The target is a bacterial peptidoglycan-associated protein.

Target sequence: MKQEEGMKPAQPGAPVETAATSTEAGGSFVVNLDRIYFDFDKFDITAPSRETLAKDAGIIKANPGVKVVIEGHCDERGTSEYNLALGERRASAAKKYLVSLGVDESRLYTISYGEEKPADAGHNEAAWAKNRRVQYSQE

Starting binder sequence: DLEEVIEDVEEFIDTLFEFADALEENEDNREEVRILDRVIRDALKLKTALHRLLFRLERRAAQ

Co-folded model of the target and the binder:
Amino acid sequence: MKQEEGMKPAQPGAPVETAATSTEAGGSFVVNLDRIYFDFDKFDITAPSRETLAKDAGIIKANPGVKVVIEGHCDERGTSEYNLALGERRASAAKKYLVSLGVDESRLYTISYGEEKPADAGHNEAAWAKNRRVQYSQE
Amino acid sequence: DLEEVIEDVEEFIDTLFEFADALEENEDNREEVRILDRVIRDALKLKTALHRLLFRLERRAAQ
Repeated sequence: MKQEEGMKPAQPGAPVETAATSTEAGGSFVVNLDRIYFDFDKFDITAPSRETLAKDAGIIKANPGVKVVIEGHCDERGTSEYNLALGERRASAAKKYLVSLGVDESRLYTISYGEEKPADAGHNEAAWAKNRRVQYSQE
Repeated sequence: DLEEVIEDVEEFIDTLFEFADALEENEDNREEVRILDRVIRDALKLKTALHRLLFRLERRAAQ
């Protein structure tokens, strides 16, 4: 389960990227994986995030040949240097967990954007919770 | 190849994080941790640049 404020399939505002869950979304190599979220100043993989990553691992393994960039993101609090490192730790933790579930390490790359690419530019806890995340891109 | 270089850089960064964590257990290492944080920042910027180069090369090769 992702640590998202108000984010569940039955709740509004849950940006579930479901096109990658084996649908025919313009090609078999397009995967959309669910974001995971973090507490302030943390990079540990929480129990809800472990459930989300287990689903993601299944999707990645079902789509051979797809390479995934794991993007680490932070809210704006702290220095840019600090947040660049924190984002990488978040992305690396997600990568290590996916590898522990059998995803081939060579299919996973990490990058950190620190605080530079907020999902929500607001200056409040609701926005910051959305920004403390790992999200994914392909190539 | 560039993908292999990027993987090596990622492992290097993980090692730096482990070393920084070990140093931080002792407050006497404060200056050394500060220096290491700058090294980590620079390594992360290097990795980001390598990723951008890789994506650029792959897009051009797909034509």

All structures and binding effects described here are computed predictions, and none has been measured.

## Mutant 1

Would changing the starting binder from K to L at position 47 help or hurt the interaction with the target?

Prediction: Hurt, and badly. K47, on the binder's second helix, forms a salt bridge with target E88 and hydrogen bonds with target T110, including its backbone. Leucine has neither a charge nor a side-chain donor, and the mutant finds no reliable binding position. This suggests that the site needs a polar partner. The starting binder remains the template, meaning the best design so far, on which each new mutant is built.

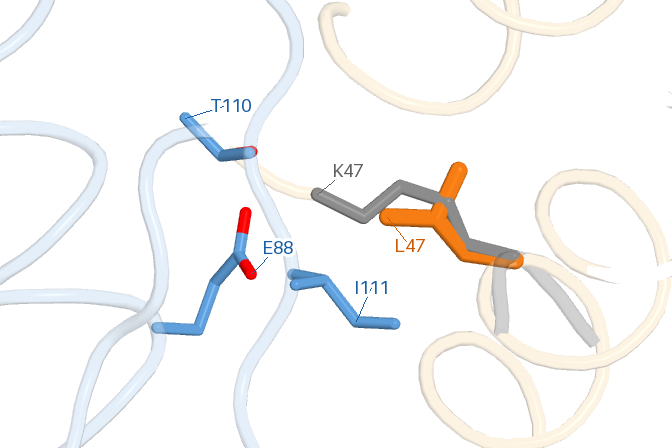
K to L at position 47, overlaid on the template's pose near target E88, T110 and I111, with the old side chain gray, the new one orange and target residues blue. The close-ups each come from a single predicted structure, whose polar contacts are dashed; a bond that most other predictions lack is treated as absent in the text.

## Mutant 2

Does binding survive E to Y at position 3, together with L to A at position 44, intact?

Prediction: No, it weakens. On the first helix, E3 gives up its salt bridge with target K67, and Y3 rests against K67 and Y109 instead. On the second, L44 lies against target L84 and E88, whereas the small A44 only grazes E88. New contacts from binder I13, R38 and I40 do not make up the difference. Lost packing at 44 is a plausible cause, but the changes are not tested separately. Neither is kept.

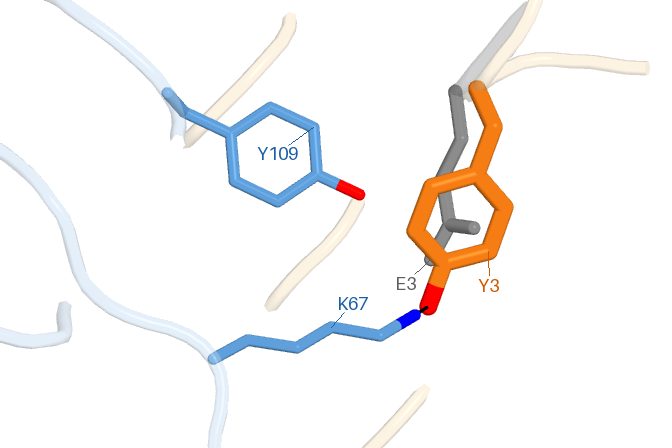
E to Y at position 3, with target K67 and Y109.

## Mutant 3

How would you describe the impact of E to I at position 3 on binding?

Prediction: Negligible, most likely. The salt bridge with target K67 disappears, and I3 hardly reaches that residue. Binder E58 now pairs with K67, which may compensate, and the backbone of binder F17 gains a hydrogen bond to target R89. The E3 bridge thus looks dispensable, which points tentatively to position 44 as the trouble in mutant 2. The template is unchanged.

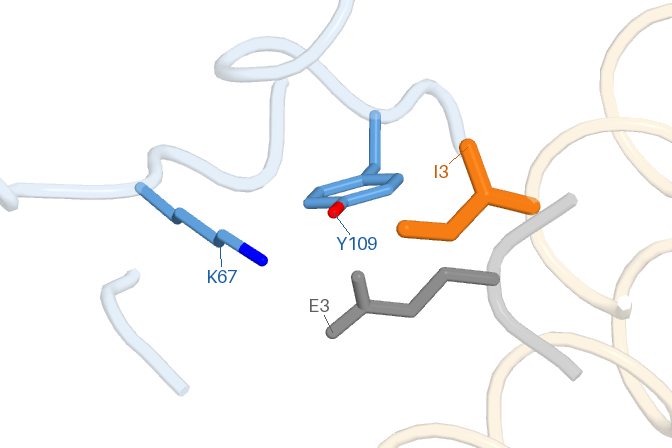
E to I at position 3, with target K67 and Y109.

## Mutant 4

Consider K to Y at position 45. Does it raise, lower, or preserve binding to the target?

Prediction: Raises it. K45, on the second helix, only brushes target L84, while Y45 settles against it. A broad aromatic ring probably covers this hydrophobic side chain better than a flexible, charged lysine can. Binder E58 also pairs with target K67, though that bridge brings no net gain in mutant 3. This mutant becomes the template.

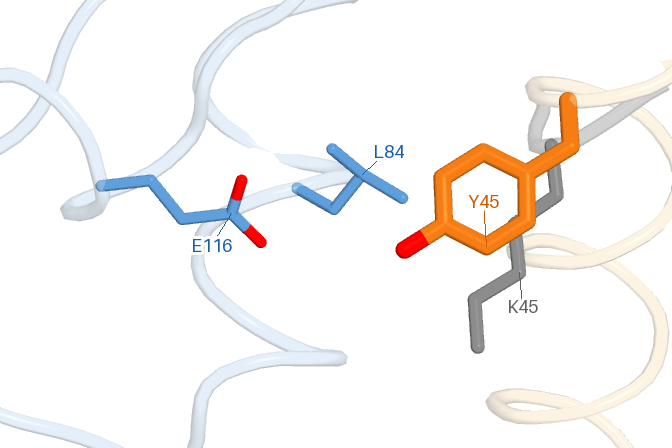
K to Y at position 45, with target L84 and E116.

## Mutant 5

Would K to H at position 47, combined with E to R at position 58, help or hurt the interaction?

Prediction: Hurt. H47 keeps the hydrogen bond to the backbone of target T110 but loses the other link to T110 and the salt bridge with E88, as might be expected of a shorter, mostly neutral residue. Further along the second helix, R58 reverses the charge pairings: E58 attracts target K67 and sits near the like-charged E139, while R58 bridges to E139 and sits near the like-charged K67. Binder E10 gains contacts with target Y109 and T110, and binder R41 leaves L84. Either change could be responsible, and both are dropped.

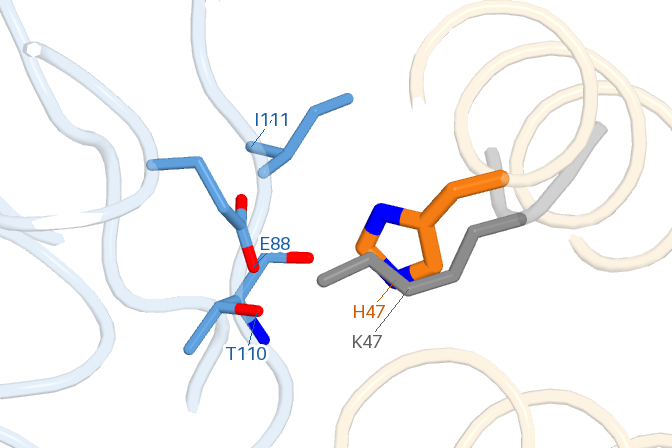
K to H at position 47, with target E88, T110 and I111.

## Mutant 6

Does binding hold up under F to Y at position 17 and R to N at position 59?

Prediction: No, it weakens sharply. In the template, F17 on the first helix nestles against target A85, E88 and R89, and its backbone hydrogen bonds to R89. R59, near the end of the second helix, has only a glancing contact with target E139. The mutant cannot be placed on the target with confidence. Its larger role makes position 17 the likelier cause, though this pair alone cannot settle that. The template stays.

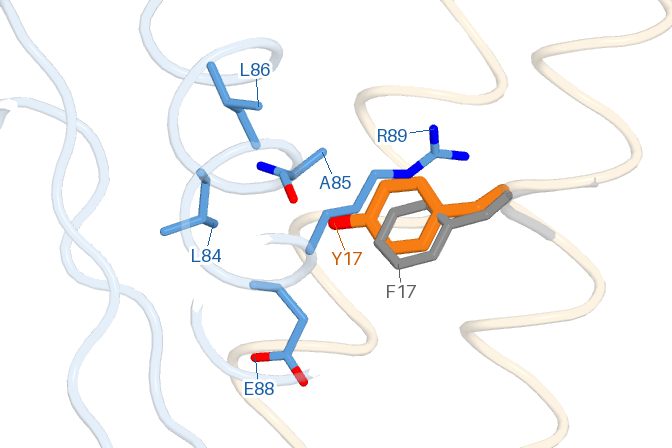
F to Y at position 17, overlaid on the template's pose near target A85, E88 and R89.

## Mutant 7

What impact does R to D at position 41 have on binding?

Prediction: Negative, most likely. R41, on the second helix, forms a salt bridge with target E81 and lies along both E81 and L84. D41 still touches E81, but it sets one negative charge beside another and no longer reaches L84. Repulsion and lost packing probably both contribute. R41 is retained.

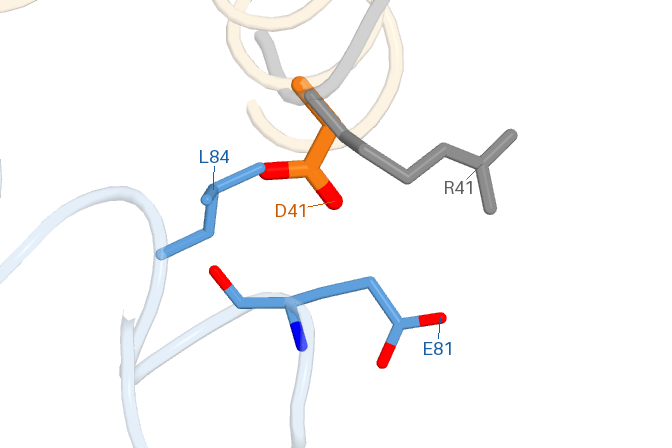
R to D at position 41, with target E81 and L84.

## Mutant 8

Consider F to Q at position 17. Does it raise, lower, or preserve binding?

Prediction: Lowers it. Q17 keeps the contact with target R89 and adds hydrogen bonds to R89 and the backbone of A85. However, it loses the ring's packing against A85 and E88. The new bonds apparently cannot replace that nonpolar cover, perhaps because a glutamine can bond to water just as well. F17 stays.

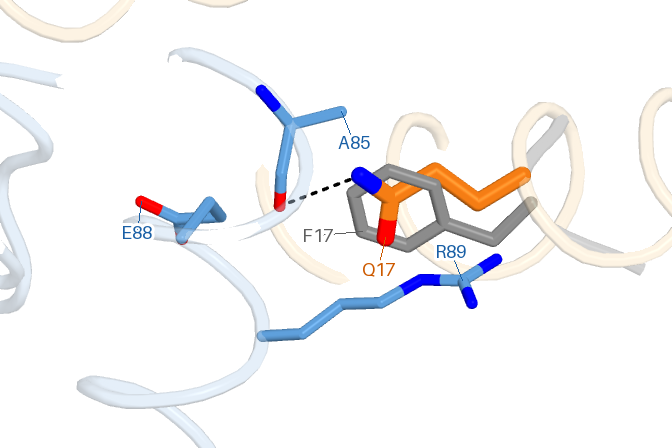
F to Q at position 17, with target A85, E88 and R89.

## Mutant 9

Would D to F at position 21 help or hurt the interaction?

Prediction: Hurt, severely. D21 sits one turn beyond F17 on the first helix and forms a salt bridge with target R89. With phenylalanine there, no dependable complex emerges. The lost charge pairing, the added bulk or both could explain this. The template keeps D21.

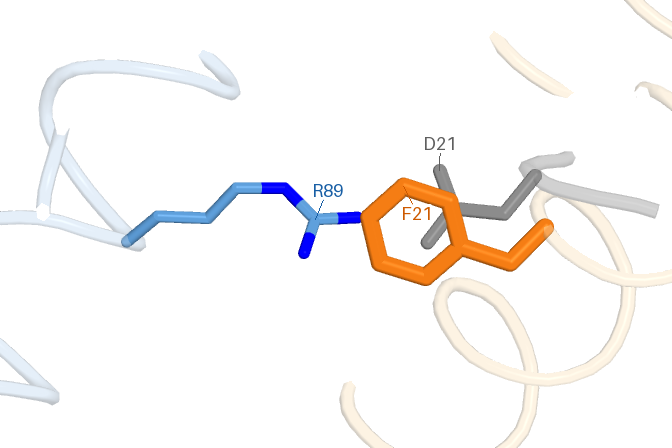
D to F at position 21, with target R89.

## Mutant 10

Does binding survive F to Y at position 17, paired with E to D at position 58, intact?

Prediction: No, it weakens greatly. Both changes look conservative. One adds a hydroxyl to the ring that lies on target A85, E88 and R89, and the other shortens the acid that pairs with target K67. Yet the mutant has no well-defined position on the target. Y17 is the change it shares with mutant 6, which strengthens the suspicion against it. Neither change is carried forward.

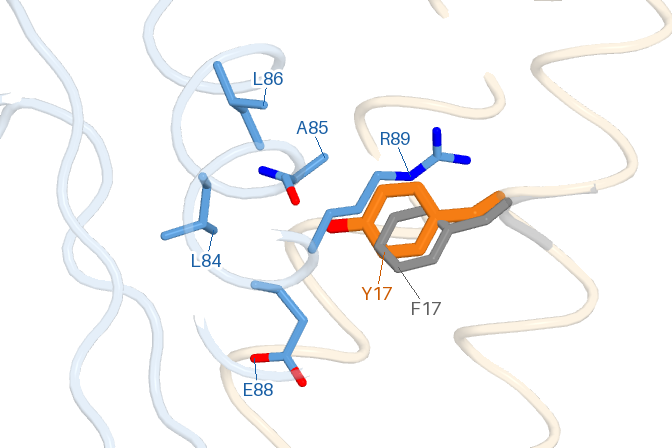
F to Y at position 17, overlaid on the template's pose beside target A85, E88 and R89.

## Mutant 11

How would you describe the impact of F to Y at position 17 on its own?

Prediction: Strongly negative, most likely. The well-seated F17 again gives way to an unreliable pose, so this change is enough to account for mutants 6 and 10, and their other changes cannot be judged. The site along target A85, E88 and R89 may have no room or bonding partner for a hydroxyl at the ring's tip. Flexible glutamine may suffer less because it can turn toward partners. The template is unchanged.

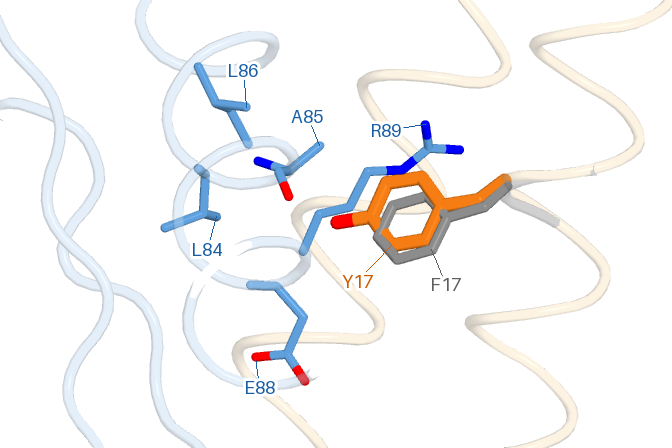
F to Y at position 17 alone, overlaid on the template's pose near target A85, E88 and R89.

## Mutant 12

Consider L to F at position 44. Does it raise, lower, or preserve binding?

Prediction: Lowers it, by a wide margin. L44 fits against target L84 and E88, but with F44 no convincing complex forms. Both residues are hydrophobic, so size and shape are the likely problem. Together with the alanine in mutant 2, this hints at a space suited to a medium-sized side chain. L44 stays.

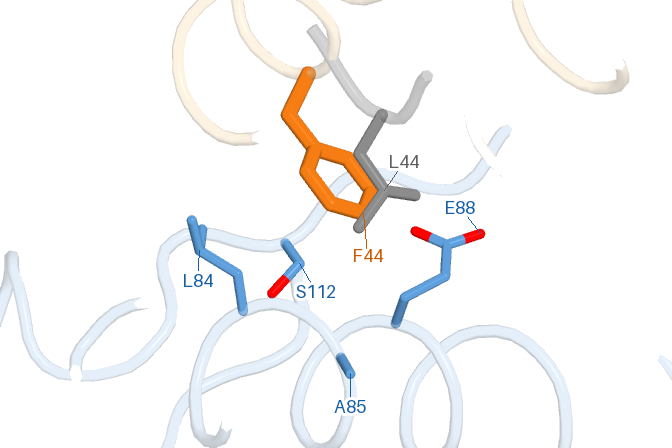
L to F at position 44, with target L84, A85, E88 and S112.

## Mutant 13

Would L to V at position 54 help or hurt the interaction?

Prediction: Neither, really. L54, on the second helix, leans on target Y109, and the shorter V54 scarcely reaches it. This contact appears to contribute little, possibly because other binder residues also cover Y109. With nothing gained, the template keeps L54.

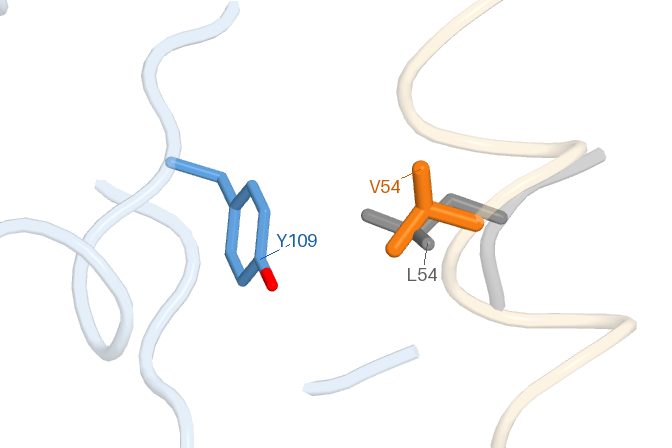
L to V at position 54, with target Y109.

## Mutant 14

Does binding come through K to P at position 47 intact?

Prediction: No, it weakens drastically. Proline can supply neither the salt bridge with target E88 nor the hydrogen bonds with T110, and it tends to kink a helix. As with leucine here, no trustworthy binding position is found. The change is discarded.

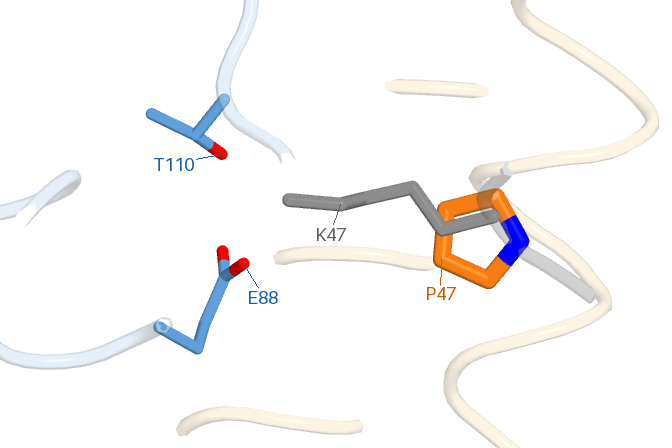
K to P at position 47, overlaid on the template's pose near target E88 and T110.

## Mutant 15

How would you describe the impact of K to R at position 47 on binding?

Prediction: Positive, most likely. R47 keeps the salt bridge with target E88 and the hydrogen bonds with T110, including its backbone. The contacts are the same as lysine's, so they do not explain the gain. Arginine's broad, flat charged group may span these partners with better geometry. This mutant, carrying Y45 and R47, becomes the template.

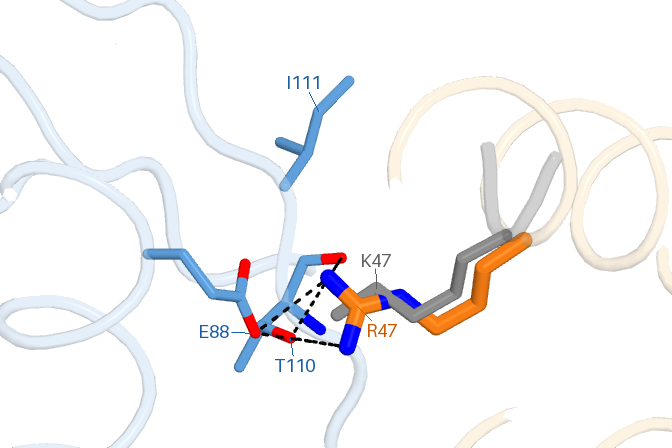
K to R at position 47, with target E88, T110 and I111.

## Mutant 16

Consider D to L at position 37 along with A to N at position 62. Do they raise, lower, or preserve binding?

Prediction: They raise it. D37, on the second helix, just skims target E81, a fellow acid. L37 removes that charge and lies against the ring of target Y82, while binder R38 gains a contact with E81. Position 62, near the binder's end, makes no lasting contact as either A or N. Position 37 is therefore the more plausible source of the gain, although it is not tested alone. Both changes enter the template.

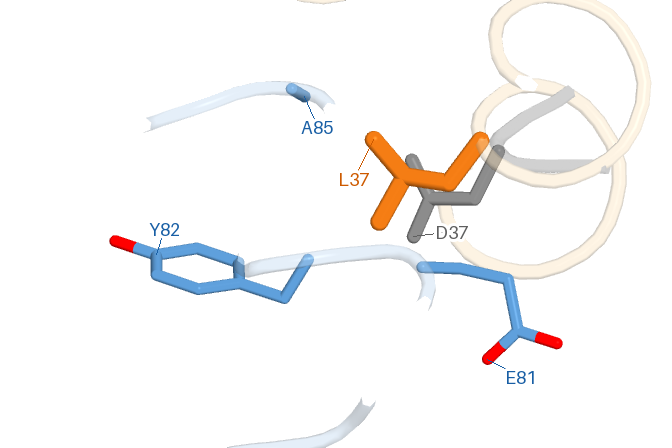
D to L at position 37, with target E81, Y82 and A85.

## What the target wants

The best design overall is mutant 16, which carries L37, Y45, R47 and N62. It has a confidently modelled interface and is predicted to bind far better than the starting binder.

Final binder sequence: DLEEVIEDVEEFIDTLFEFADALEENEDNREEVRILLRVIRDALYLRTALHRLLFRLERRANQ

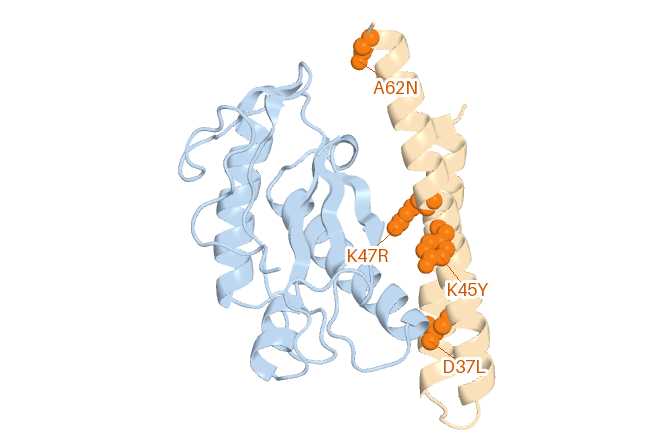
The final complex, with the target pale blue, the binder pale orange and the side chains that differ from the start as orange spheres.

The predictions favor a binder that covers the target helix from E81 to R89 with well-fitted nonpolar side chains and matches its charges. That means phenylalanine at binder position 17 against A85, E88 and R89, leucine at 44 and tyrosine at 45 against L84, and probably leucine at 37 against Y82. Position 47 needs a long, positive hydrogen-bond donor linking target E88 and T110, with arginine preferred to lysine. Binder R41 opposite E81 and D21 opposite R89 complete the main charge pairings.

Binder T48, H51 and F55 cover target I111 and Y109 on the adjoining strand, though their importance is untested. Positions 3 and 54 appear more forgiving.

The predictions argue against leucine, proline and probably histidine at 47, tyrosine or glutamine at 17, an acid at 41, and phenylalanine at 21 or 44. Shrinking 44 to alanine is also suspect. At the closely fitted positions, even an added hydroxyl or a somewhat larger hydrophobic side chain can undo the modelled complex.